# Mutating a minibinder against a DUF3750 protein

The starting design is a 74-residue helical minibinder, rich in aspartate, that finds no well-defined position on its target, a DUF3750 domain-containing protein from a Gammaproteobacteria bacterium. All structures and binding outcomes here are computed predictions, with nothing measured.

Target: MLWISVALIGGIASAAATSRLLEPIPVGDAVAPDPRTTGEAVVQVYGADVWGFRGFFAIHTWVATKARDAETYTIYQVIGWHLRRHGTVLSITEGRPDRPWFRSPPKLLFERRGGDAAELVSAIHEAALSYPHQNEYTMWPGPNSNSFTAWIGLRVPELGLQLPAKAIGKSWMQNNLPNS

Starting design: QDEEDLIFMQMMQGFMQFMQAVADGDFDAFDDFFADLGDFEDDDEFLDFLDDDDDDDDDDDIYALALQLFMMMV

Backbone model:
């Protein structure tokens, strides 16, 4: 009920107080282990406040994997403006995943290393390629980047992935699944 | 879910207040909203997204650009 009261009271000071209450609690430092010294598989999920005043209320999320002995990370995310030029909002790139999102510092929301992480890397890749909304983007109610990250969690339940409240659009997939 | 609905309603209220502030001539709010656009000079896909008629100096195009940006980047 605190949210409703703050939502009725506008202004930057009220937005800052709301943002403090919504802030995700990181699971560790926002650092991707260096592939040169890390042979084990790594799975990470990052989030960063979106640009502008919306960052008081929402984050953008992305999934990063490093296969066993890989020399770099693979980064999976949905980027809405990629649709026009690439025909898909799904972005799969290689590089450092621990970078800012438009100057917004990343927060580490999930990490799995070694052990079963290697199997999770493969499962995440397959889940990402099967994302069913690659030709559309909607900031609210979805599908957006957080809808995609939630999709990864649905397809790879072994992750036990839970996204914070600021990952708006995370509920899109479950709210729009047909009954089996 | 209910929490996400409440968060979105607050974002919409903030956007409406932003649009009203710009309409009233409060360009500090406007400058803050657009302050980081220069950082995307080398992102061709983002520039292509913005390039559709956004070179005009018309003040109404500023509101359309703000709406486009508000509806993206999550």
């Amino acid at each position: 009920m605190l949210w409703i009261s703050v939502a009725l009271i506008g202004g930057i000071a009220s937005a800052a107080a709301t943002s403090r209450l919504l802030e995700p609690i990181p699971v560790g430092d926002a650092v991707a282990p260096d592939p040169r010294t890390t042979g084990e598989a790594v799975v990470q999920v990052y989030g960063a406040d979106v640009w502008g005043f919306r960052g008081f209320f929402a984050i953008h999320t992305w999934v990063a994997t490093k296969a066993r002995d890989a020399e770099t990370y693979t980064i999976y995310q949905v980027i809405g403006w990629h649709l026009r030029r690439h025909g898909t909002v799904l972005s799969i790139t290689e590089g450092r995943p621990d970078r800012p999102w438009f100057r917004s510092p990343p927060k580490l929301l999930f990490e799995r290393r070694g052990g079963d992480a290697a199997e999770l890397v493969s499962a995440i890749h397959e889940a990402a390629l099967s994302y069913p909304h690659q030709n559309e983007y909607t900031m609210w109610p979805g599908p957006n980047s957080n809808s995609f990250t939630a999709w990864i969690g649905l397809r790879v339940p072994e992750l036990g992935l839970q996204l914070p409240a600021k990952a708006i659009g995370k509920s899109w997939m479950q709210n729009n699944l047909p009954n089996s | 879910q209910d929490e996400e609905d409440l968060i979105f309603m607050q974002m919409m209220q903030g956007f409406m207040q932003f649009m009203q502030a710009v309409a009233d001539g409060d360009f500090d709010a406007f400058d803050d909203f657009f302050a980081d656009l220069g950082d995307f000079e080398d992102d061709d896909e983002f520039l292509d997204f913005l390039d559709d008629d956004d070179d005009d100096d018309d003040d109404d195009d500023i509101y359309a650009l703000a709406l486009q940006l508000f509806m993206m980047m999550v």

Mutations always refer to the binder. Each mutant is built from, and compared with, the template, meaning the best design so far.

## The binder's helices and central loop

The mutant p.Glu4Lys + p.Phe15Asp + p.Asp44Asn is predicted to be damaging. It reverses one charge and puts another in place of an aromatic ring in helix 1, while neutralizing an acid in helix 3. Neither design docks reliably, so contacts cannot explain the result.

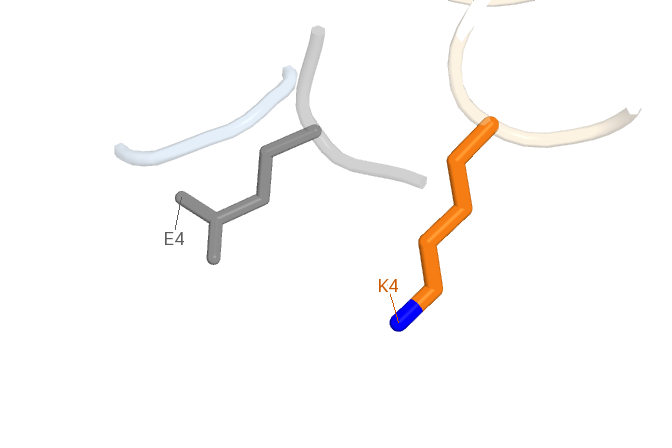
The p.Glu4Lys site, with no target residue near enough to draw; close-ups show old side chains gray, new ones orange and target residues blue. These views use one predicted model apiece and draw its polar contacts as dashes; the text goes by what most predictions agree on, which may be fewer bonds.

With p.Glu45Tyr + p.Asp48Ile, predicted affinity falls. Two helix 3 acids become an aromatic and a branched hydrophobic residue, but the binder's placement stays uncertain.

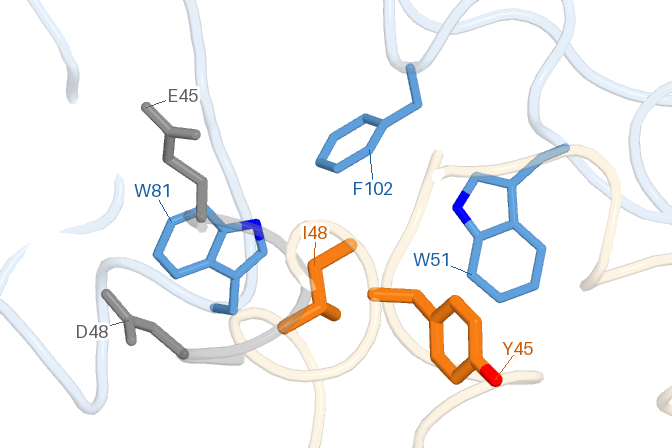
The p.Glu45Tyr + p.Asp48Ile sites with target Trp81, Trp51 and Phe102.

For p.Glu4Ile + p.Met11Leu + p.Met72Ala, the modelled interaction gets weaker. Helix 1 loses a charge and a flexible methionine, and helix 4 loses bulk. There are still no dependable contacts to interpret.

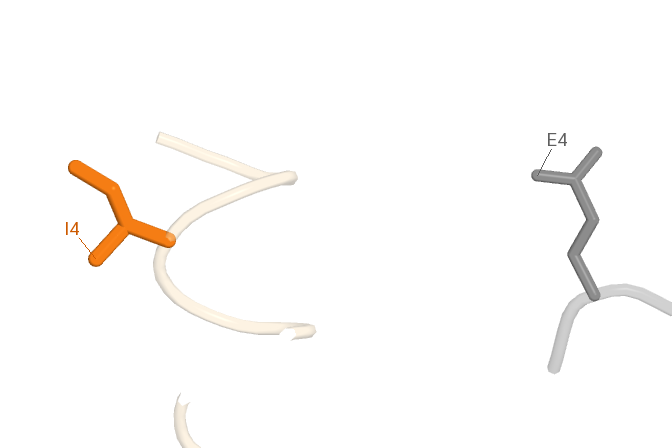
The p.Glu4Ile site, with no target residue within drawing range.

The pair p.Gln13Ala + p.Leu37Met is predicted to be tolerated, with little change. Both new residues suit helices, but the docking remains unresolved and neither is kept.

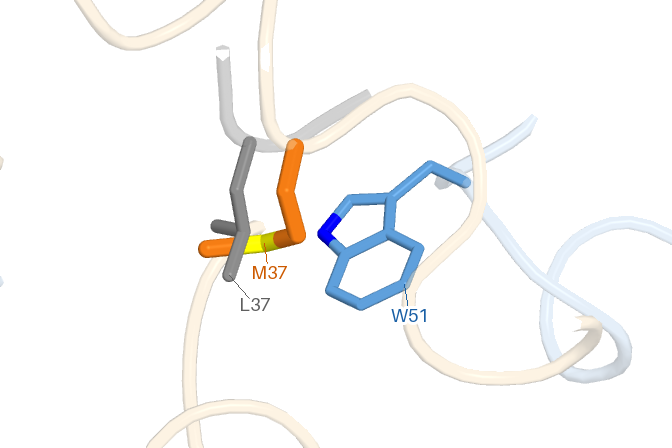
The p.Leu37Met site with target Trp51.

Predicted affinity drops with p.Asp39Glu + p.Phe70Trp + p.Met71Tyr. These mutations lengthen a loop acid and enlarge neighbouring side chains in helix 4, without settling the binder anywhere.

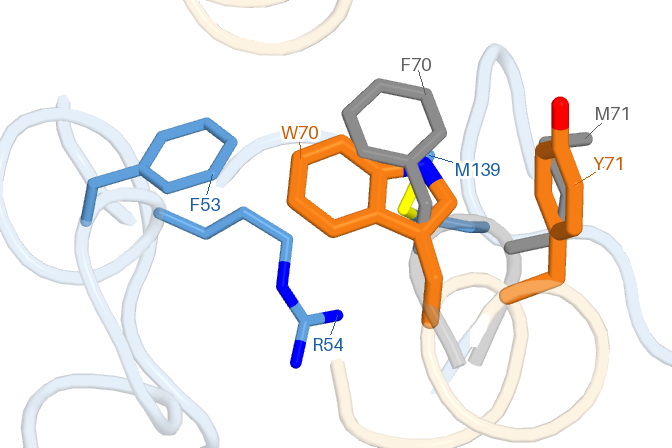
The p.Phe70Trp + p.Met71Tyr sites with target Phe53, Arg54 and Met139.

The mutant p.Gln17Lys + p.Phe40Leu leaves predicted affinity about level. Adding a positive charge to helix 1 and removing a ring from the loop yields no reliable placement, and the starting design remains the template.

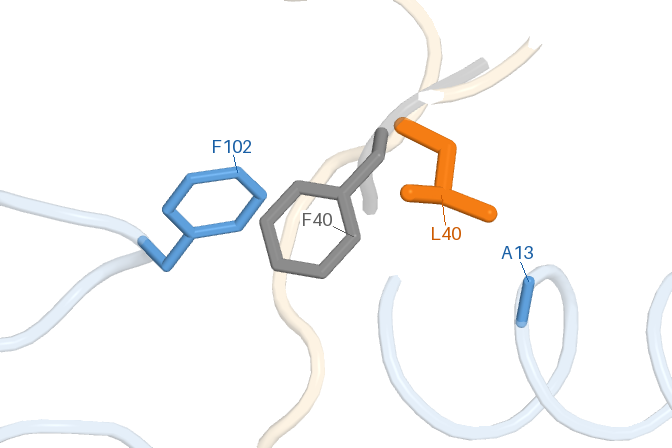
The p.Phe40Leu site with target Ala13 and Phe102.

## Around target Phe57 and Trp51

On its own, p.Gln10Ala is predicted to be neutral. Where the glutamine had no assignable partner, alanine rests against target Phe57. That contact brings no clear benefit, and the mutation is not carried forward.

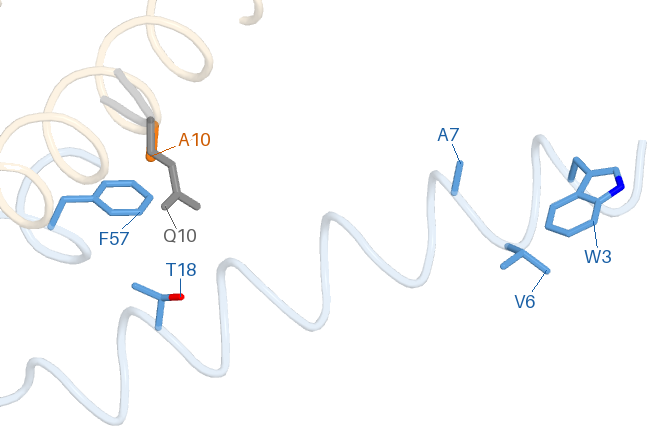
The p.Gln10Ala site with target Phe57, Trp3 and Val6.

With p.Asp36Leu, predicted affinity rises sharply. The aspartate in helix 2 belonged to a binder with no settled position, whereas the leucine lies against target Trp51. Burying a carboxylate costs it its water, while leucine can cover an indole ring without that penalty, which plausibly explains the gain. Because this mutation comes alone, the effect can be assigned to it. The mutant becomes the template.

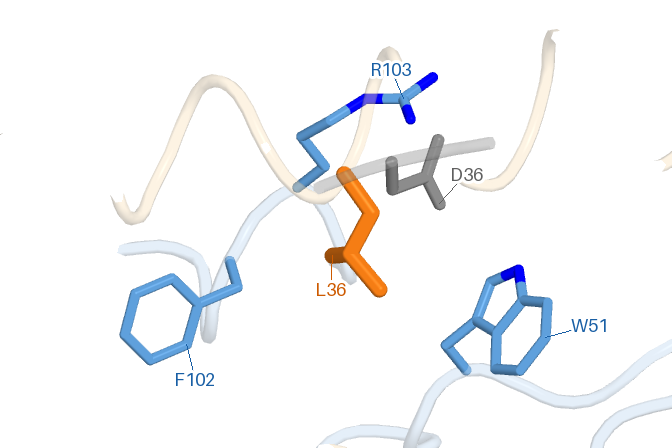
The p.Asp36Leu site with target Trp51, Phe102 and Arg103.

## Target Trp81, Arg84 and the rim of Trp51

The mutant p.Asp44Glu + p.Phe49Trp + p.Met72Asn is predicted to be advantageous. Position 44 gives up a glancing contact with target Arg85. Trp49 meets target Trp81 as the phenylalanine did, perhaps helped by its broader ring. Met72 touched target Gly80, Trp81 and Tyr137, with a backbone hydrogen bond to the last; Asn72 only leans on Tyr137. Binder Met11 also leaves target Phe57. These mostly lost contacts do not explain the gain, and all three mutations enter the template together.

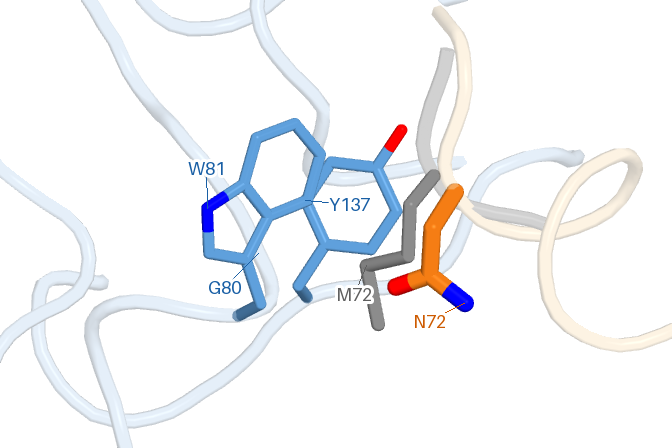
The p.Met72Asn site with target Gly80, Trp81 and Tyr137.

With p.Ala35Phe + p.Asp52Glu + p.Asp58Ser, the modelled interaction gets much weaker. Glu52 forms a salt bridge with target Arg84, which the shorter aspartate only grazed. However, position 35 loses its backbone hydrogen bond to target Arg103, and position 58 has no stable partner before or after. The binder shifts: Met11 gains contacts, while Ile7, Phe8 and Phe18 lose target Lys166, Ile168 and Phe53, respectively. A new salt bridge can thus accompany a poorer overall fit.

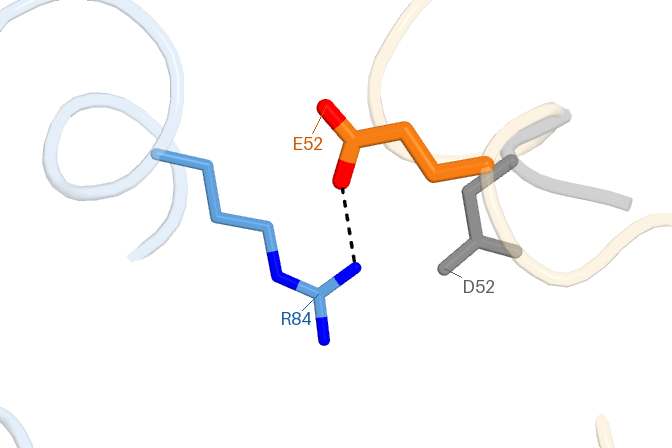
The p.Asp52Glu site with target Arg84.

The combination p.Asp32Pro + p.Leu47Ile + p.Asp58Ser is predicted to be severely damaging. Pro32 reaches target Trp51, where the aspartate had no lasting partner, and positions 47 and 58 remain unengaged. Binder Gln17 and Glu45 even gain hydrogen bonds to target Arg54 and His82. The contacts do not account for the loss, although proline, lacking an amide hydrogen, may destabilize helix 2.

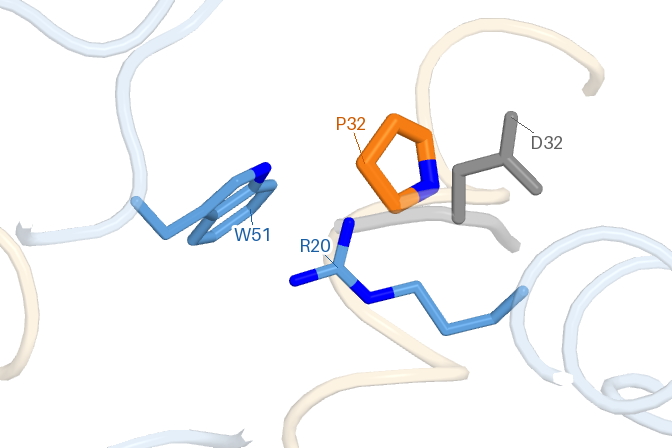
The p.Asp32Pro site with target Trp51 and Arg20.

For p.Trp49Phe + p.Phe70Trp, predicted affinity falls. The restored Phe49 still meets target Trp81, and Trp70 adds target Phe53 to the existing contact with Met139. Binder Met11 and Val74 gain partners, but Phe8 loses target Ile168 and Glu45 no longer lies against target Arg85. The result fits a preference for tryptophan at 49, phenylalanine at 70, or both. The template is unchanged.

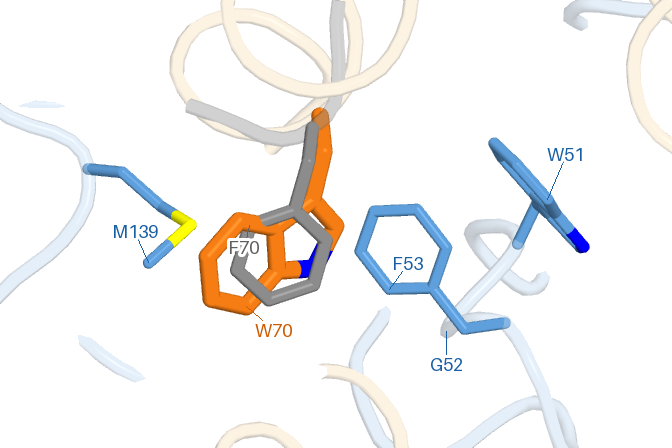
The p.Phe70Trp site with target Trp51, Gly52, Phe53 and Met139.

## Target Trp140, Phe102 and His86

The modelled interaction gets stronger with p.Asp5Glu + p.Phe40Tyr. Asp5 only brushed target Trp140, whereas Glu5 lies against it, probably thanks to its extra methylene. Tyr40 retains target Trp81 and Phe102 but gives up Trp101. Binder Met11, Asp51 and Val74 gain target Phe57, Met1 and Val50, while Asp39 loses its packing and hydrogen bond with target Arg103. Neither mutation is tested alone, and both join the template.

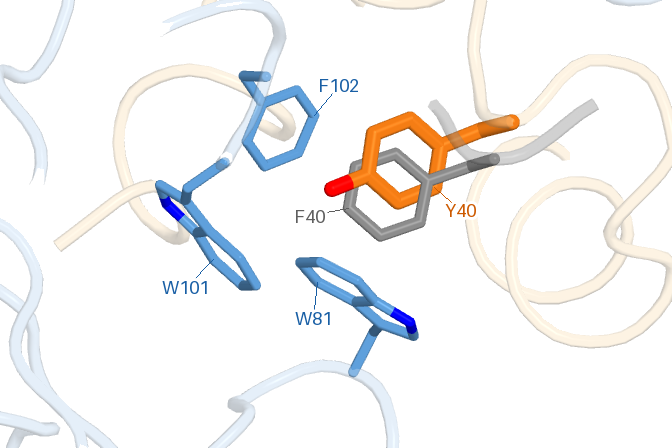
The p.Phe40Tyr site with target Trp81, Trp101 and Phe102.

Predicted affinity falls steeply with p.Gly14Ser + p.Ala35Phe. Gly14 just skimmed target Gly52 and Phe53, while serine presses against Phe53 and Phe57. Phe35 loses the alanine's light contact with target Arg103. The binder moves, finding new partners but pulling Ile7 and Met11 off target Ala58, and Gln17 off target Phe53. Both mutants carrying Phe35 shift and fare much worse in prediction, suggesting that bulk is unwelcome there, though other mutations accompany it each time.

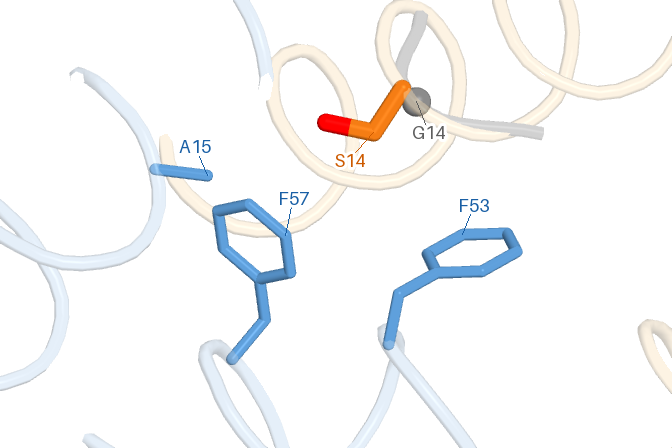
The p.Gly14Ser site with target Ala15, Phe53 and Phe57.

The mutant p.Tyr40Phe + p.Glu45Asp is predicted to be strongly damaging. Phe40 keeps the tyrosine's partners. Glu45 lay along target Arg85 and His86, hydrogen bonding to the latter; Asp45 bonds to both His82 and His86 and forms a salt bridge with Arg85. Yet the binder shifts, Leu37 and Phe46 leave target Phe102, and Gln17 leaves target Phe53. The shorter acid may gain its polar contacts at the expense of nonpolar packing, although the lost tyrosine hydroxyl could also matter.

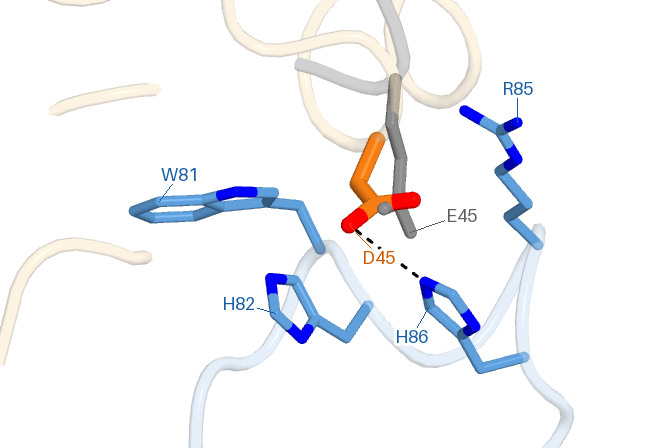
The p.Glu45Asp site with target Trp81, His82, Arg85 and His86.

## The whole interface

The best design is p.Asp5Glu + p.Asp36Leu + p.Phe40Tyr + p.Asp44Glu + p.Phe49Trp + p.Met72Asn. Its predicted binding is far stronger than the starting design's, and its modelled interface is well defined.

Final design: QDEEELIFMQMMQGFMQFMQAVADGDFDAFDDFFALLGDYEDDEEFLDWLDDDDDDDDDDDIYALALQLFMNMV

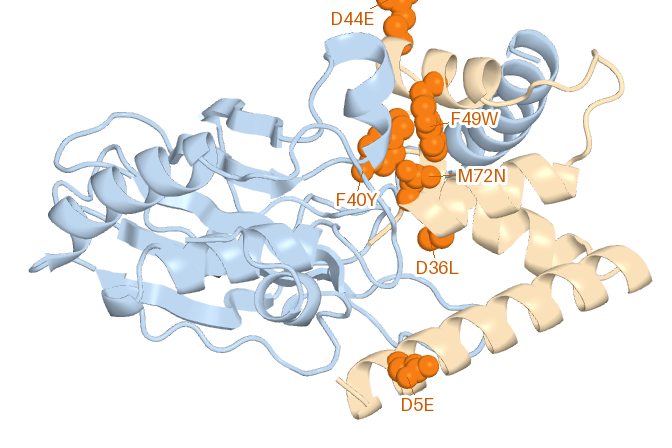
The final complex, with the target pale blue, the binder pale orange and side chains that differ from the start as orange spheres.

The predictions favor a binder that covers this target's aromatic residues with nonpolar surface. The clearest case is leucine at binder position 36, against target Trp51 and Phe102. Nearby, binder Phe18, Phe33 and Phe70 also meet Trp51, while binder Tyr40, Phe46 and Trp49 gather around target Trp81. In helix 1, Ile7 and Met11 cover target Phe57, and Phe8 and the long Glu5 lie against target Trp140.

Acids suit the target's basic and polar sites: binder Asp39, Glu41 and Asp48 pair with target Arg103, Arg20 and Arg85, and Glu45 bonds to target His86. Many of these positions are never varied alone, so their individual importance is inferred.

The predictions argue against aspartate at 36 and, less certainly, against bulk at 14 or 35, proline at 32, serine at 58, tryptophan at 70 and a shortened acid at 45. Above all, they favor preserving the broad aromatic packing over adding a salt bridge or hydrogen bond that comes with a displaced binder.